Engineer: A tryptophan sits on one of the helices in this site. What protein does it belong to?

Analyst: A DUF433 domain-containing protein from Cyanophyceae, our target. All the structures and binding outcomes we discuss come from computation, not measurement.

Engineer: The target sequence is: MNAKLVESLVQAIESLPPEDYALFQEQLATRSVQKTPGVCGGHARIRSTRIPIWTLISLQHQGADDNELLHNFPGLTPSDLTVARAYYASHAEEIDSAIADIHDSEVPGEEEKTSQILTITQN

The starting binder, a nanobody, is: QVQLQESGGGLVQAGDSLRLSCTTSGSTFRILPVGWFRQAPGEEREFGASIEYGGSTNYADSVKGRFTISRDNAKNTVYLQMNSLKAEDTAVYYCAAAGYFTDPDHENYDYWGQGTQVTVSS

Predicted starting complex, target first:
């Protein structure tokens, strides 16, 4: 833990003019989202986690509040939820399409896919 | 981790009703989509119904109008109300939870219960 470094960073950030503070926030949010081929289907995800932004947004649309999300995704932080919402605000079509693609899975077709793996144990 | 346990199966007569329960546990249970599947002897497992966190449902045509899936997130329980049962509804019924919220590369149901037998006599 480096409390003095953190303190110094906070003071520097608070000293930024309004336009530079906005740029700092934008750059920080952009770096907190990753897209990696082969990880989470290539969808935008929180930091280096396996938590896609579309999952968080989909649950929020379904009525989950922040406490529900933080409880059910260990390691998720309030800052991560802020990042997810900011990303959605500027990439709504991308995220809405990802949600729609998952929900467009036809019910009989899903069962055919699930037959490939049958497990009753948890890792 | 997600653990699933079905209950409520049994022997009934055609035209009767049964209510199946699926109690699940784990840190992500209440946010997972849950489905009911069934497997008759000598047949492949087939989808019956599913429900999402927010209550949106899907039904197979063979059960639409007769079966109702619901969930009580406070009790970590998903129900399948089966009305107007027919002999062809005889099967082992399984509840399953989708794993894509914890591993989004899995678009299929990854967690399955042991199953509960439903037998409908004519």
């Amino acid at each position: 833990m480096n409390a003095k470094l953190v303190e110094s960073l906070v003071q520097a950030i608070e000293s930024l003019p309004p336009e530079d503070y906005a740029l700092f926030q934008e750059q920080l949010a952009t770096r907190s989202v990753q897209k990696t081929p082969g990880v989470c289907g290539g969808h935008a995800r929180i930091r280096s986690t396996r938590i896609p932004i579309w999952t968080l947004i989909s649950l929020q649309h379904q009525g989950a509040d922040d406490n529900e999300l933080l409880h059910n995704f260990p390691g998720l932080t309030p800052s991560d939820l802020t990042v997810a919402r900011a990303y959605y605000a500027s990439h709504a079509e991308e995220i809405d399409s990802a949600i729609a693609d998952i929900h467009d899975s036809e019910v009989p077709g899903e069962e055919e896919k699930t037959s490939q793996i049958l497990t009753i144990t948890q890792n | 981790q997600v653990q699933l346990q079905e209950s409520g199966g049994g022997l009934v007569q055609a035209g009767d009703s049964l209510r199946l329960s699926c109690t699940t546990s784990g840190s992500t249970f209440r946010i997972l989509p849950v489905g009911w599947f069934r497997q008759a002897p000598g047949e492949e497992r087939e989808f019956g119904a599913s429900i999402e966190y927010g209550g949106s449902t899907n039904y197979a045509d063979s059960v639409k109008g007769r079966f109702t899936i619901s969930r009580d997130n406070a009790k970590n329980t998903v129900y399948l109300q089966m009305n107007s049962l027919k002999a062809e509804d005889t099967a082992v019924y399984y509840c399953a939870a989708a794993g894509y919220f914890t591993d989004p590369d899995h678009e299929n149901y990854d967690y399955w219960g042991q199953g509960t037998q439903v037998t409908v006599s004519s």

Analyst: Numbering runs sequentially along each chain, without an antibody scheme. The tryptophan is target W54. Each trial is compared with the parent sequence, meaning the best design so far.

Engineer: What does Y53F+F101D do, in CDR2 and CDR3?

Analyst: The predicted effect is negative. Binder Y53 lies against target L59, Q62, G63, A64 and E68, while binder F101 touches target T55 and L59. One substitution removes a hydroxyl and the other puts a charge beside a leucine. Either could hurt, but the variant has no reliable placement to examine.

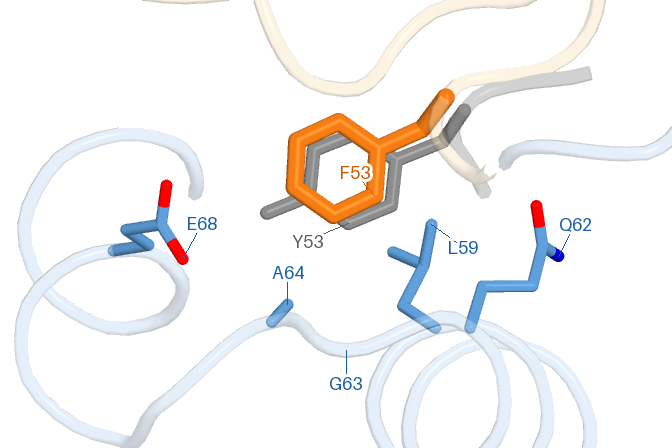
Y53F beside target L59, Q62 and E68, with the old side chain gray, the new one orange and target residues blue. Each close-up shows one of several predicted models, with close polar atoms joined by dashes; the text goes by what most predictions agree on, which may be fewer bonds.

Engineer: How about R30Y+D103E, in CDR1 and CDR3?

Analyst: It has a negative predicted effect, and the binding position becomes uncertain. Binder R30 forms a salt bridge with target E68, and binder D103 with target R50. Tyrosine cannot supply the positive charge, and glutamate's extra length may misplace the negative one.

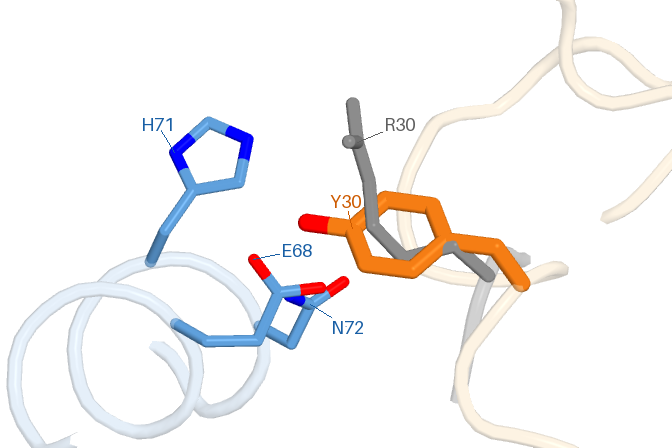
R30Y overlaid on the parent's pose, near target E68, H71 and N72.

Engineer: And Y100R+D110Q, both in CDR3?

Analyst: The predicted effect is negative, with no dependable model of the complex. Binder Y100 rests against target W54 and I102, a nonpolar surface that probably suits a ring better than a charge. Binder D110 has no lasting contact to lose.

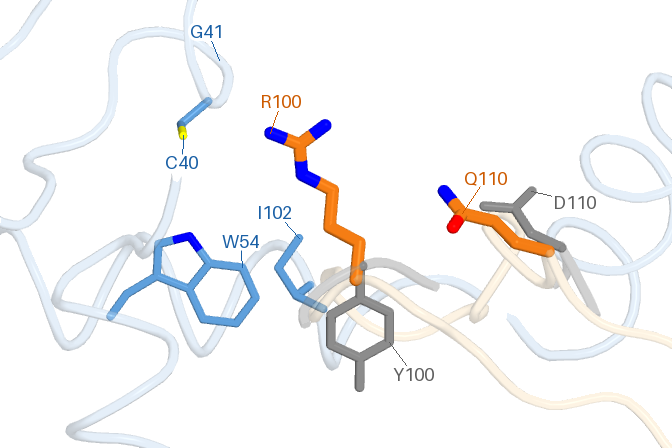
Y100R+D110Q overlaid on the parent's pose, with target C40, G41, W54 and I102.

Engineer: What about S27I+Y100R, which involves CDR1 as well?

Analyst: Negative again in the prediction, and again without a trustworthy placement. Binder S27 only grazes target H71 and N72. The shared Y100R is the natural suspect, though it is never tested alone.

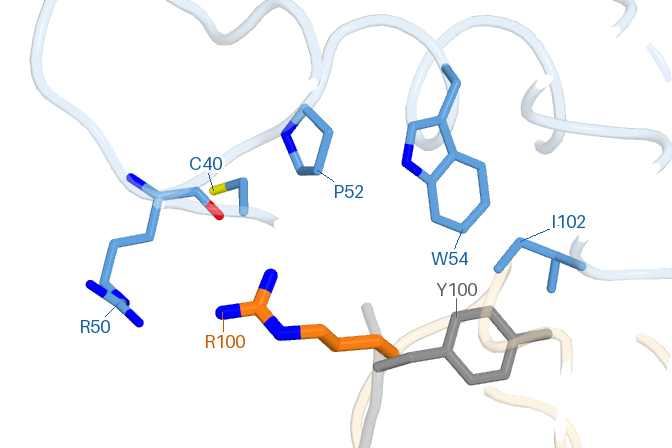
Y100R overlaid on the parent's pose, near target P52, W54 and I102.

Engineer: What comes of S50R+F101W, in CDR2 and CDR3?

Analyst: A large positive predicted effect, making this the parent sequence. Binder S50 has no persistent contact, but arginine reaches target E106 and V107 and forms a salt bridge with E106. Binder W101 keeps the contact with target L59, trades T55 for W54 and S58, and hydrogen-bonds to E106, which phenylalanine's ring cannot do.

The nanobody also repositions, so binder N108 hydrogen-bonds to target S105, and binder Y109 to the target's E106 backbone. Gathering around that glutamate plausibly explains the gain, with neither substitution isolated.

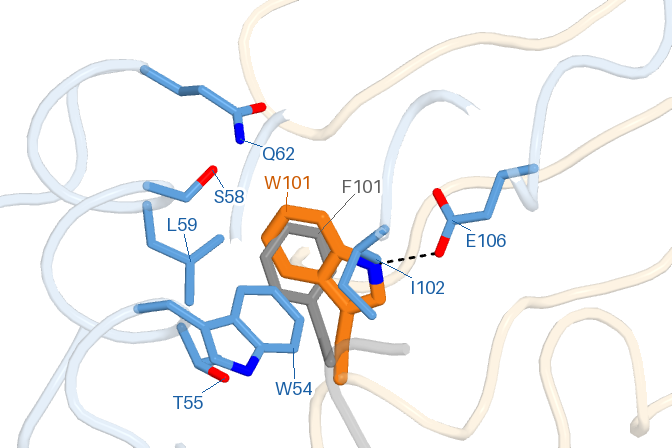
F101W among target W54, S58, L59 and E106.

Engineer: What does R30H+I31N do in CDR1?

Analyst: Its predicted effect is strongly negative, leaving no credible binding position. Mostly neutral histidine is a poor replacement in binder R30's salt bridge with target E68. Binder I31 nestles against target L59, N72 and F73, a largely greasy patch that probably disfavors asparagine.

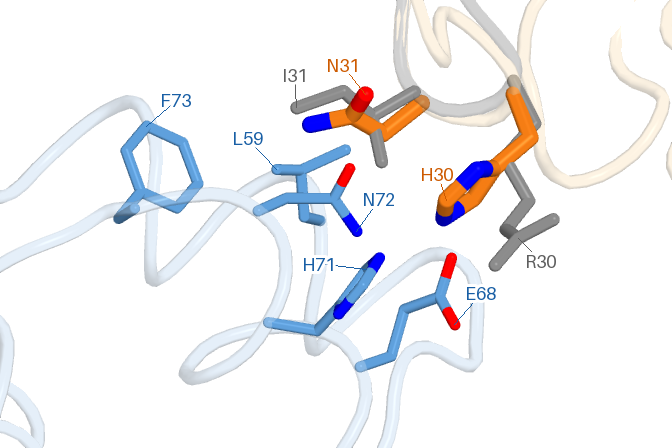
R30H+I31N overlaid on the parent's pose, near target L59, E68, N72 and F73.

Engineer: And P104V+Y109H in CDR3?

Analyst: The predicted effect is negative. Binder P104 sits against target C40 and P52, whereas valine only brushes G38. Histidine loses binder Y109's hold on target E106. The nanobody moves, gaining contacts at target I117 and L118, but binder R50 loses its salt bridge to target E106. The new contacts apparently do not compensate.

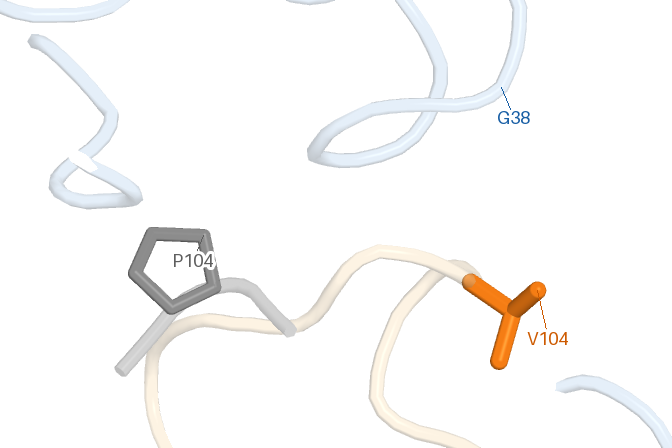
P104V near target G38, with the old binder overlaid on the new pose.

Engineer: How does N108P+Y111N fare, also in CDR3?

Analyst: The predicted effect is positive, and it becomes the parent sequence. Proline gives up binder N108's hydrogen bond to target S105 but rests against S105 and E106, and may stiffen the loop. Neither side chain at binder 111 holds a stable contact.

As the nanobody resettles, binder A98 meets target E106, and binder Y100 moves from target I102 to T55. Binder W101 leaves target W54 and S58. Either substitution could drive this.

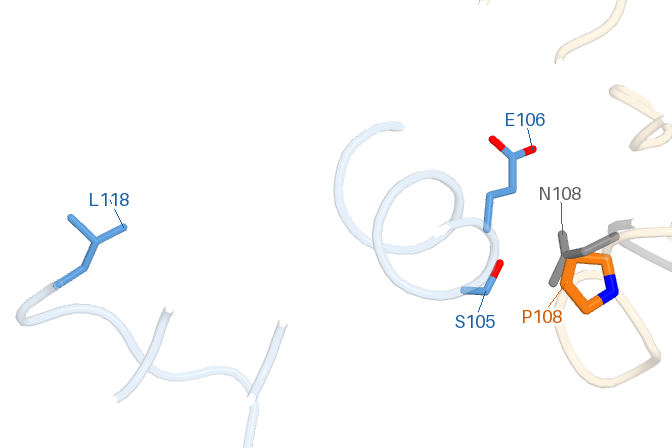
N108P with target S105, E106 and L118.

Engineer: What about Y100F+W101D, neighbors in that loop?

Analyst: This pair has a positive predicted effect and is carried forward as the parent sequence. Binder F100 keeps tyrosine's contact with target T55, loses a backbone hydrogen bond there and adds F73, a good nonpolar partner. Binder 101 goes from tryptophan against target P52 to aspartate against target R50. The charges are complementary, although no salt bridge is modelled.

Aspartate here also features in the first trial, so its value may depend on the pose or the accompanying substitution.

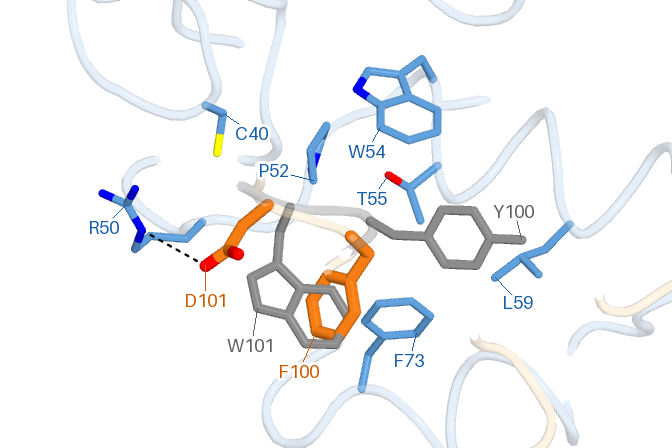
Y100F+W101D with target R50, P52, T55 and F73.

Engineer: What happens with D103T+Y109R, again in CDR3?

Analyst: The predicted effect is negative and large, with no reliable complex. Binder D103 now touches target G41, and threonine removes its charge and adds branching. Binder Y109 lies against target E106 and hydrogen-bonds to its backbone. Arginine offers an opposite charge but perhaps cannot reproduce that fit.

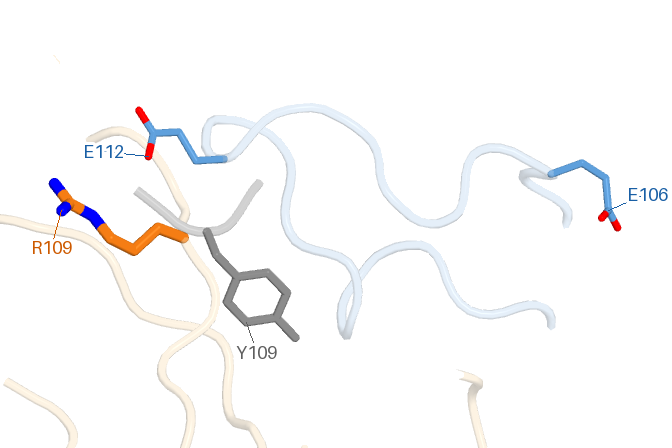
Y109R near target E106 and E112.

Engineer: And N58K+F100M, in CDR2 and CDR3?

Analyst: Strongly negative in the prediction. At binder 58, lysine touches target V107 just as asparagine does. Binder M100 keeps target F73 but loses T55. The nanobody shifts, bringing binder T102 to target W54 and I102, while binder P33, R50 and E52 lose contact with target E106, V107 and Q62, respectively. A flexible methionine may brace the loop less well than a ring.

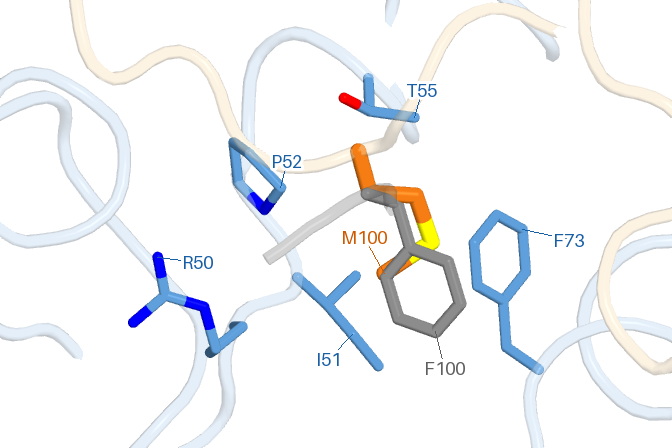
F100M near target P52, T55 and F73.

Engineer: What does N58K+F100H give?

Analyst: Another large negative predicted effect. Binder K58 still touches target V107. Binder H100 retains target F73 and hydrogen-bonds to the target's R50 backbone and, through its own backbone, to T55. Yet binder P33 and A98 come away from target E106, which may outweigh those bonds. The shared N58K could also be responsible in both trials.

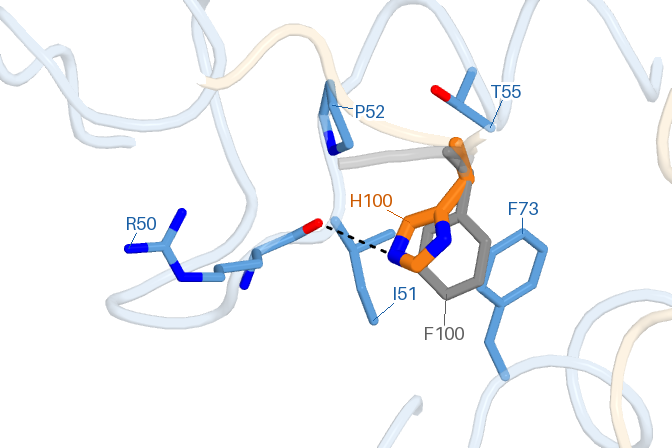
F100H near target R50, T55 and F73.

Engineer: How about P33H+R50W, in CDR1 and CDR2?

Analyst: The predicted effect is heavily negative, and the placement is unresolved. Binder P33 touches target E106, while binder R50 pairs with that glutamate, hydrogen-bonds to target H103 and lies along V107. Tryptophan cannot form the salt bridge, and two larger rings may crowd the spot.

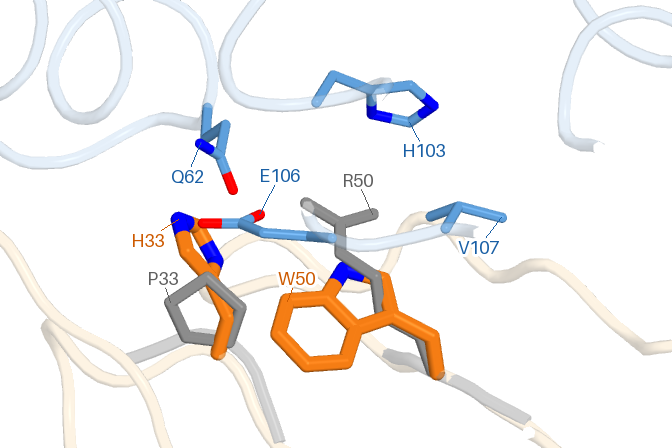
P33H+R50W overlaid on the parent's pose, near target H103, E106 and V107.

Engineer: And N58F+P108Y, in CDR2 and CDR3?

Analyst: Here the prediction shows a large negative effect. Binder 58 switches from target V107 to H103, and binder Y108 keeps target E106 but loses S105. With the nanobody displaced, binder P33 and R50 lose target E106, salt bridge included. The added bulk probably disturbs the fit.

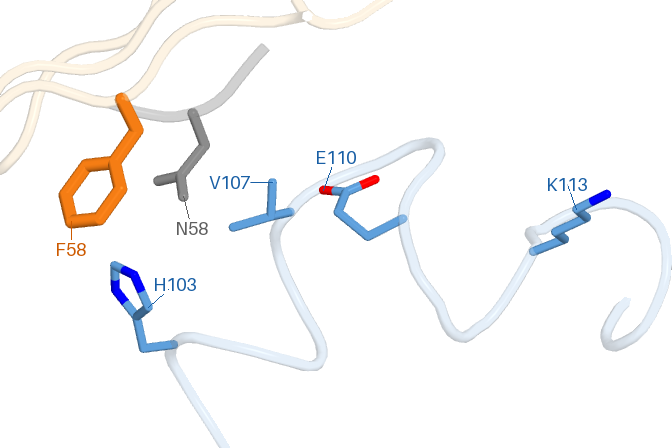
N58F near target H103, V107 and E110.

Engineer: What about R50Y+Y109F, in the same loops?

Analyst: Its predicted effect is sharply negative, with no convincing binding position. Binder 50 loses the charge that pairs with target E106. Binder 109 loses its hydroxyl, the likely donor to that glutamate's backbone. Aromatic contact seems unable to replace these polar links.

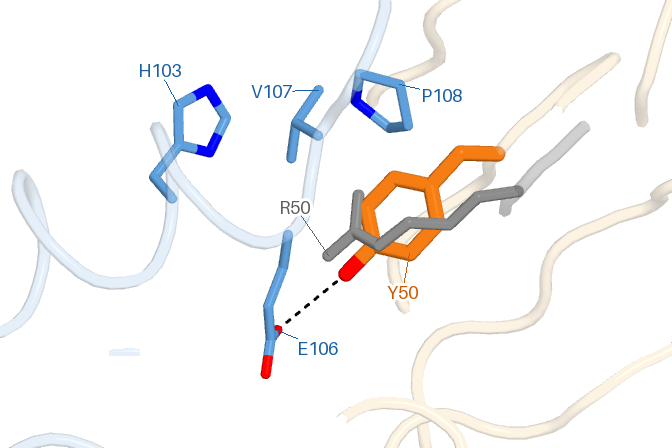
R50Y near target H103, E106 and V107.

Engineer: How does R50K+Y53D do, both in CDR2?

Analyst: The predicted effect is strongly negative, and no dependable complex emerges. Lysine keeps binder R50's charge but may not span target H103 and E106 as arginine does. Aspartate removes binder Y53's ring from target L59, Q62 and A64, and puts a like charge near E68. Lysine therefore cannot be judged separately.

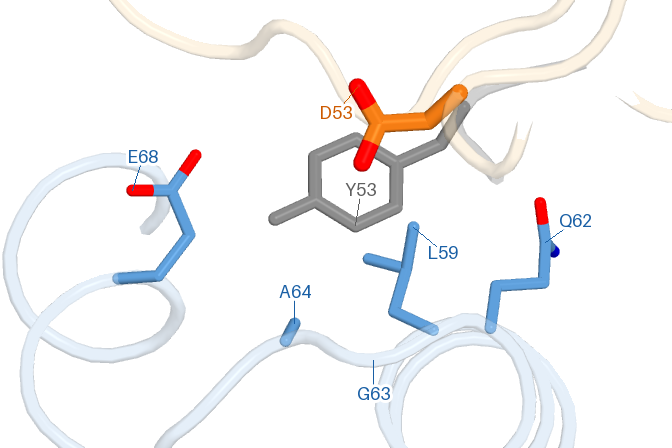
Y53D overlaid on the parent's pose, near target L59, Q62, A64 and E68.

Engineer: And P33G+P108N, in CDR1 and CDR3?

Analyst: A large negative predicted effect, with the placement left in doubt. Both binder prolines touch target E106, and P108 also meets target S105. Replacing them may loosen both loops. Asparagine at binder 108 is tolerated in earlier parents, so glycine or the changed setting may matter more.

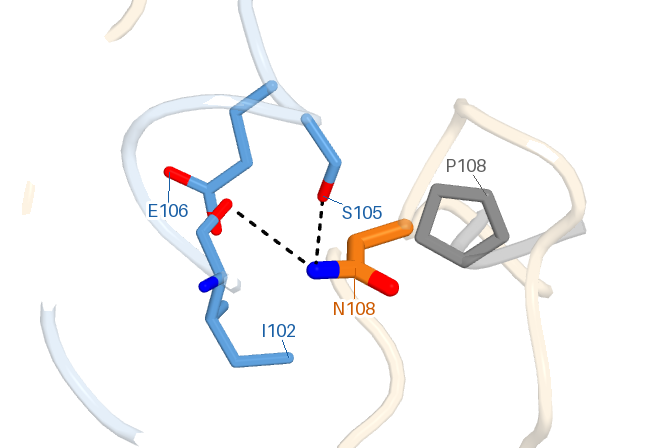
P108N near target I102, S105 and E106.

Engineer: What does Y53T+Y109A do, in CDR2 and CDR3?

Analyst: The predicted effect is very negative, without a trustworthy model of the complex. Threonine probably cannot cover binder Y53's patch from target L59 to E68. Alanine lacks both the ring and the hydroxyl that binder Y109 presents toward target E106.

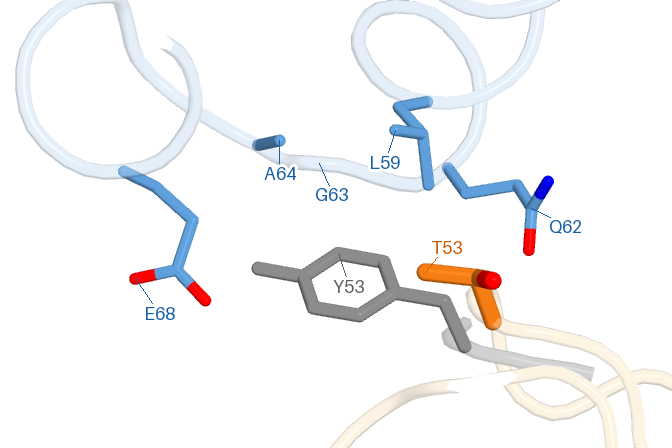
Y53T overlaid on the parent's pose, near target L59, Q62, A64 and E68.

Engineer: Which design is best overall?

Analyst: The one carrying S50R+Y100F+F101D+N108P+Y111N relative to the start. Its predicted binding is far better, with moderate confidence in the interface.

Its sequence is: QVQLQESGGGLVQAGDSLRLSCTTSGSTFRILPVGWFRQAPGEEREFGARIEYGGSTNYADSVKGRFTISRDNAKNTVYLQMNSLKAEDTAVYYCAAAGFDTDPDHEPYDNWGQGTQVTVSS

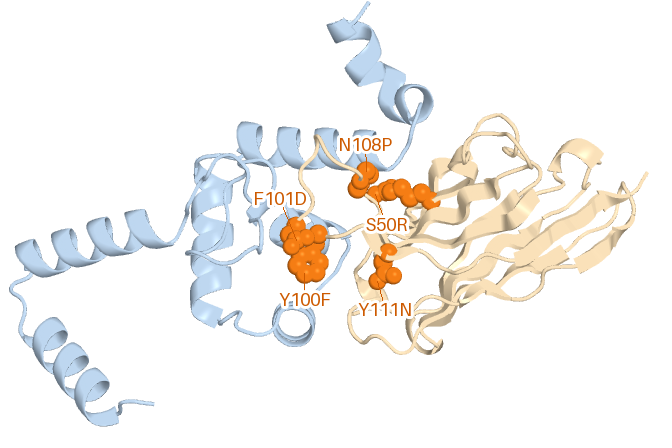
The whole final complex, with the target pale blue, the binder pale orange and side chains that differ from the start as orange spheres.

Engineer: So what does this target want from a binder?

Analyst: Substitutions come in pairs, so single-position preferences are inferences. The predictions favor surrounding target E106: arginine at binder 50 for the salt bridge, tyrosine at 109 for the backbone hydrogen bond, and compact P33, A98 and P108 alongside. Binder F47 and N58 cover neighboring target V107.

Around target L59 and F73, they favor nonpolar surface from binder I31, Y53 and F100, with the backbones of binder Y53 and G54 hydrogen-bonding to target Q62. At the edges, binder R30 pairs with target E68, and binder D101 sits by target R50.

They disfavor swapping those nonpolar groups for small or charged ones, replacing the binder's interface arginines, and adding bulk or flexibility around target E106. Fresh contacts elsewhere do not appear to make up for loosening the hold on that glutamate.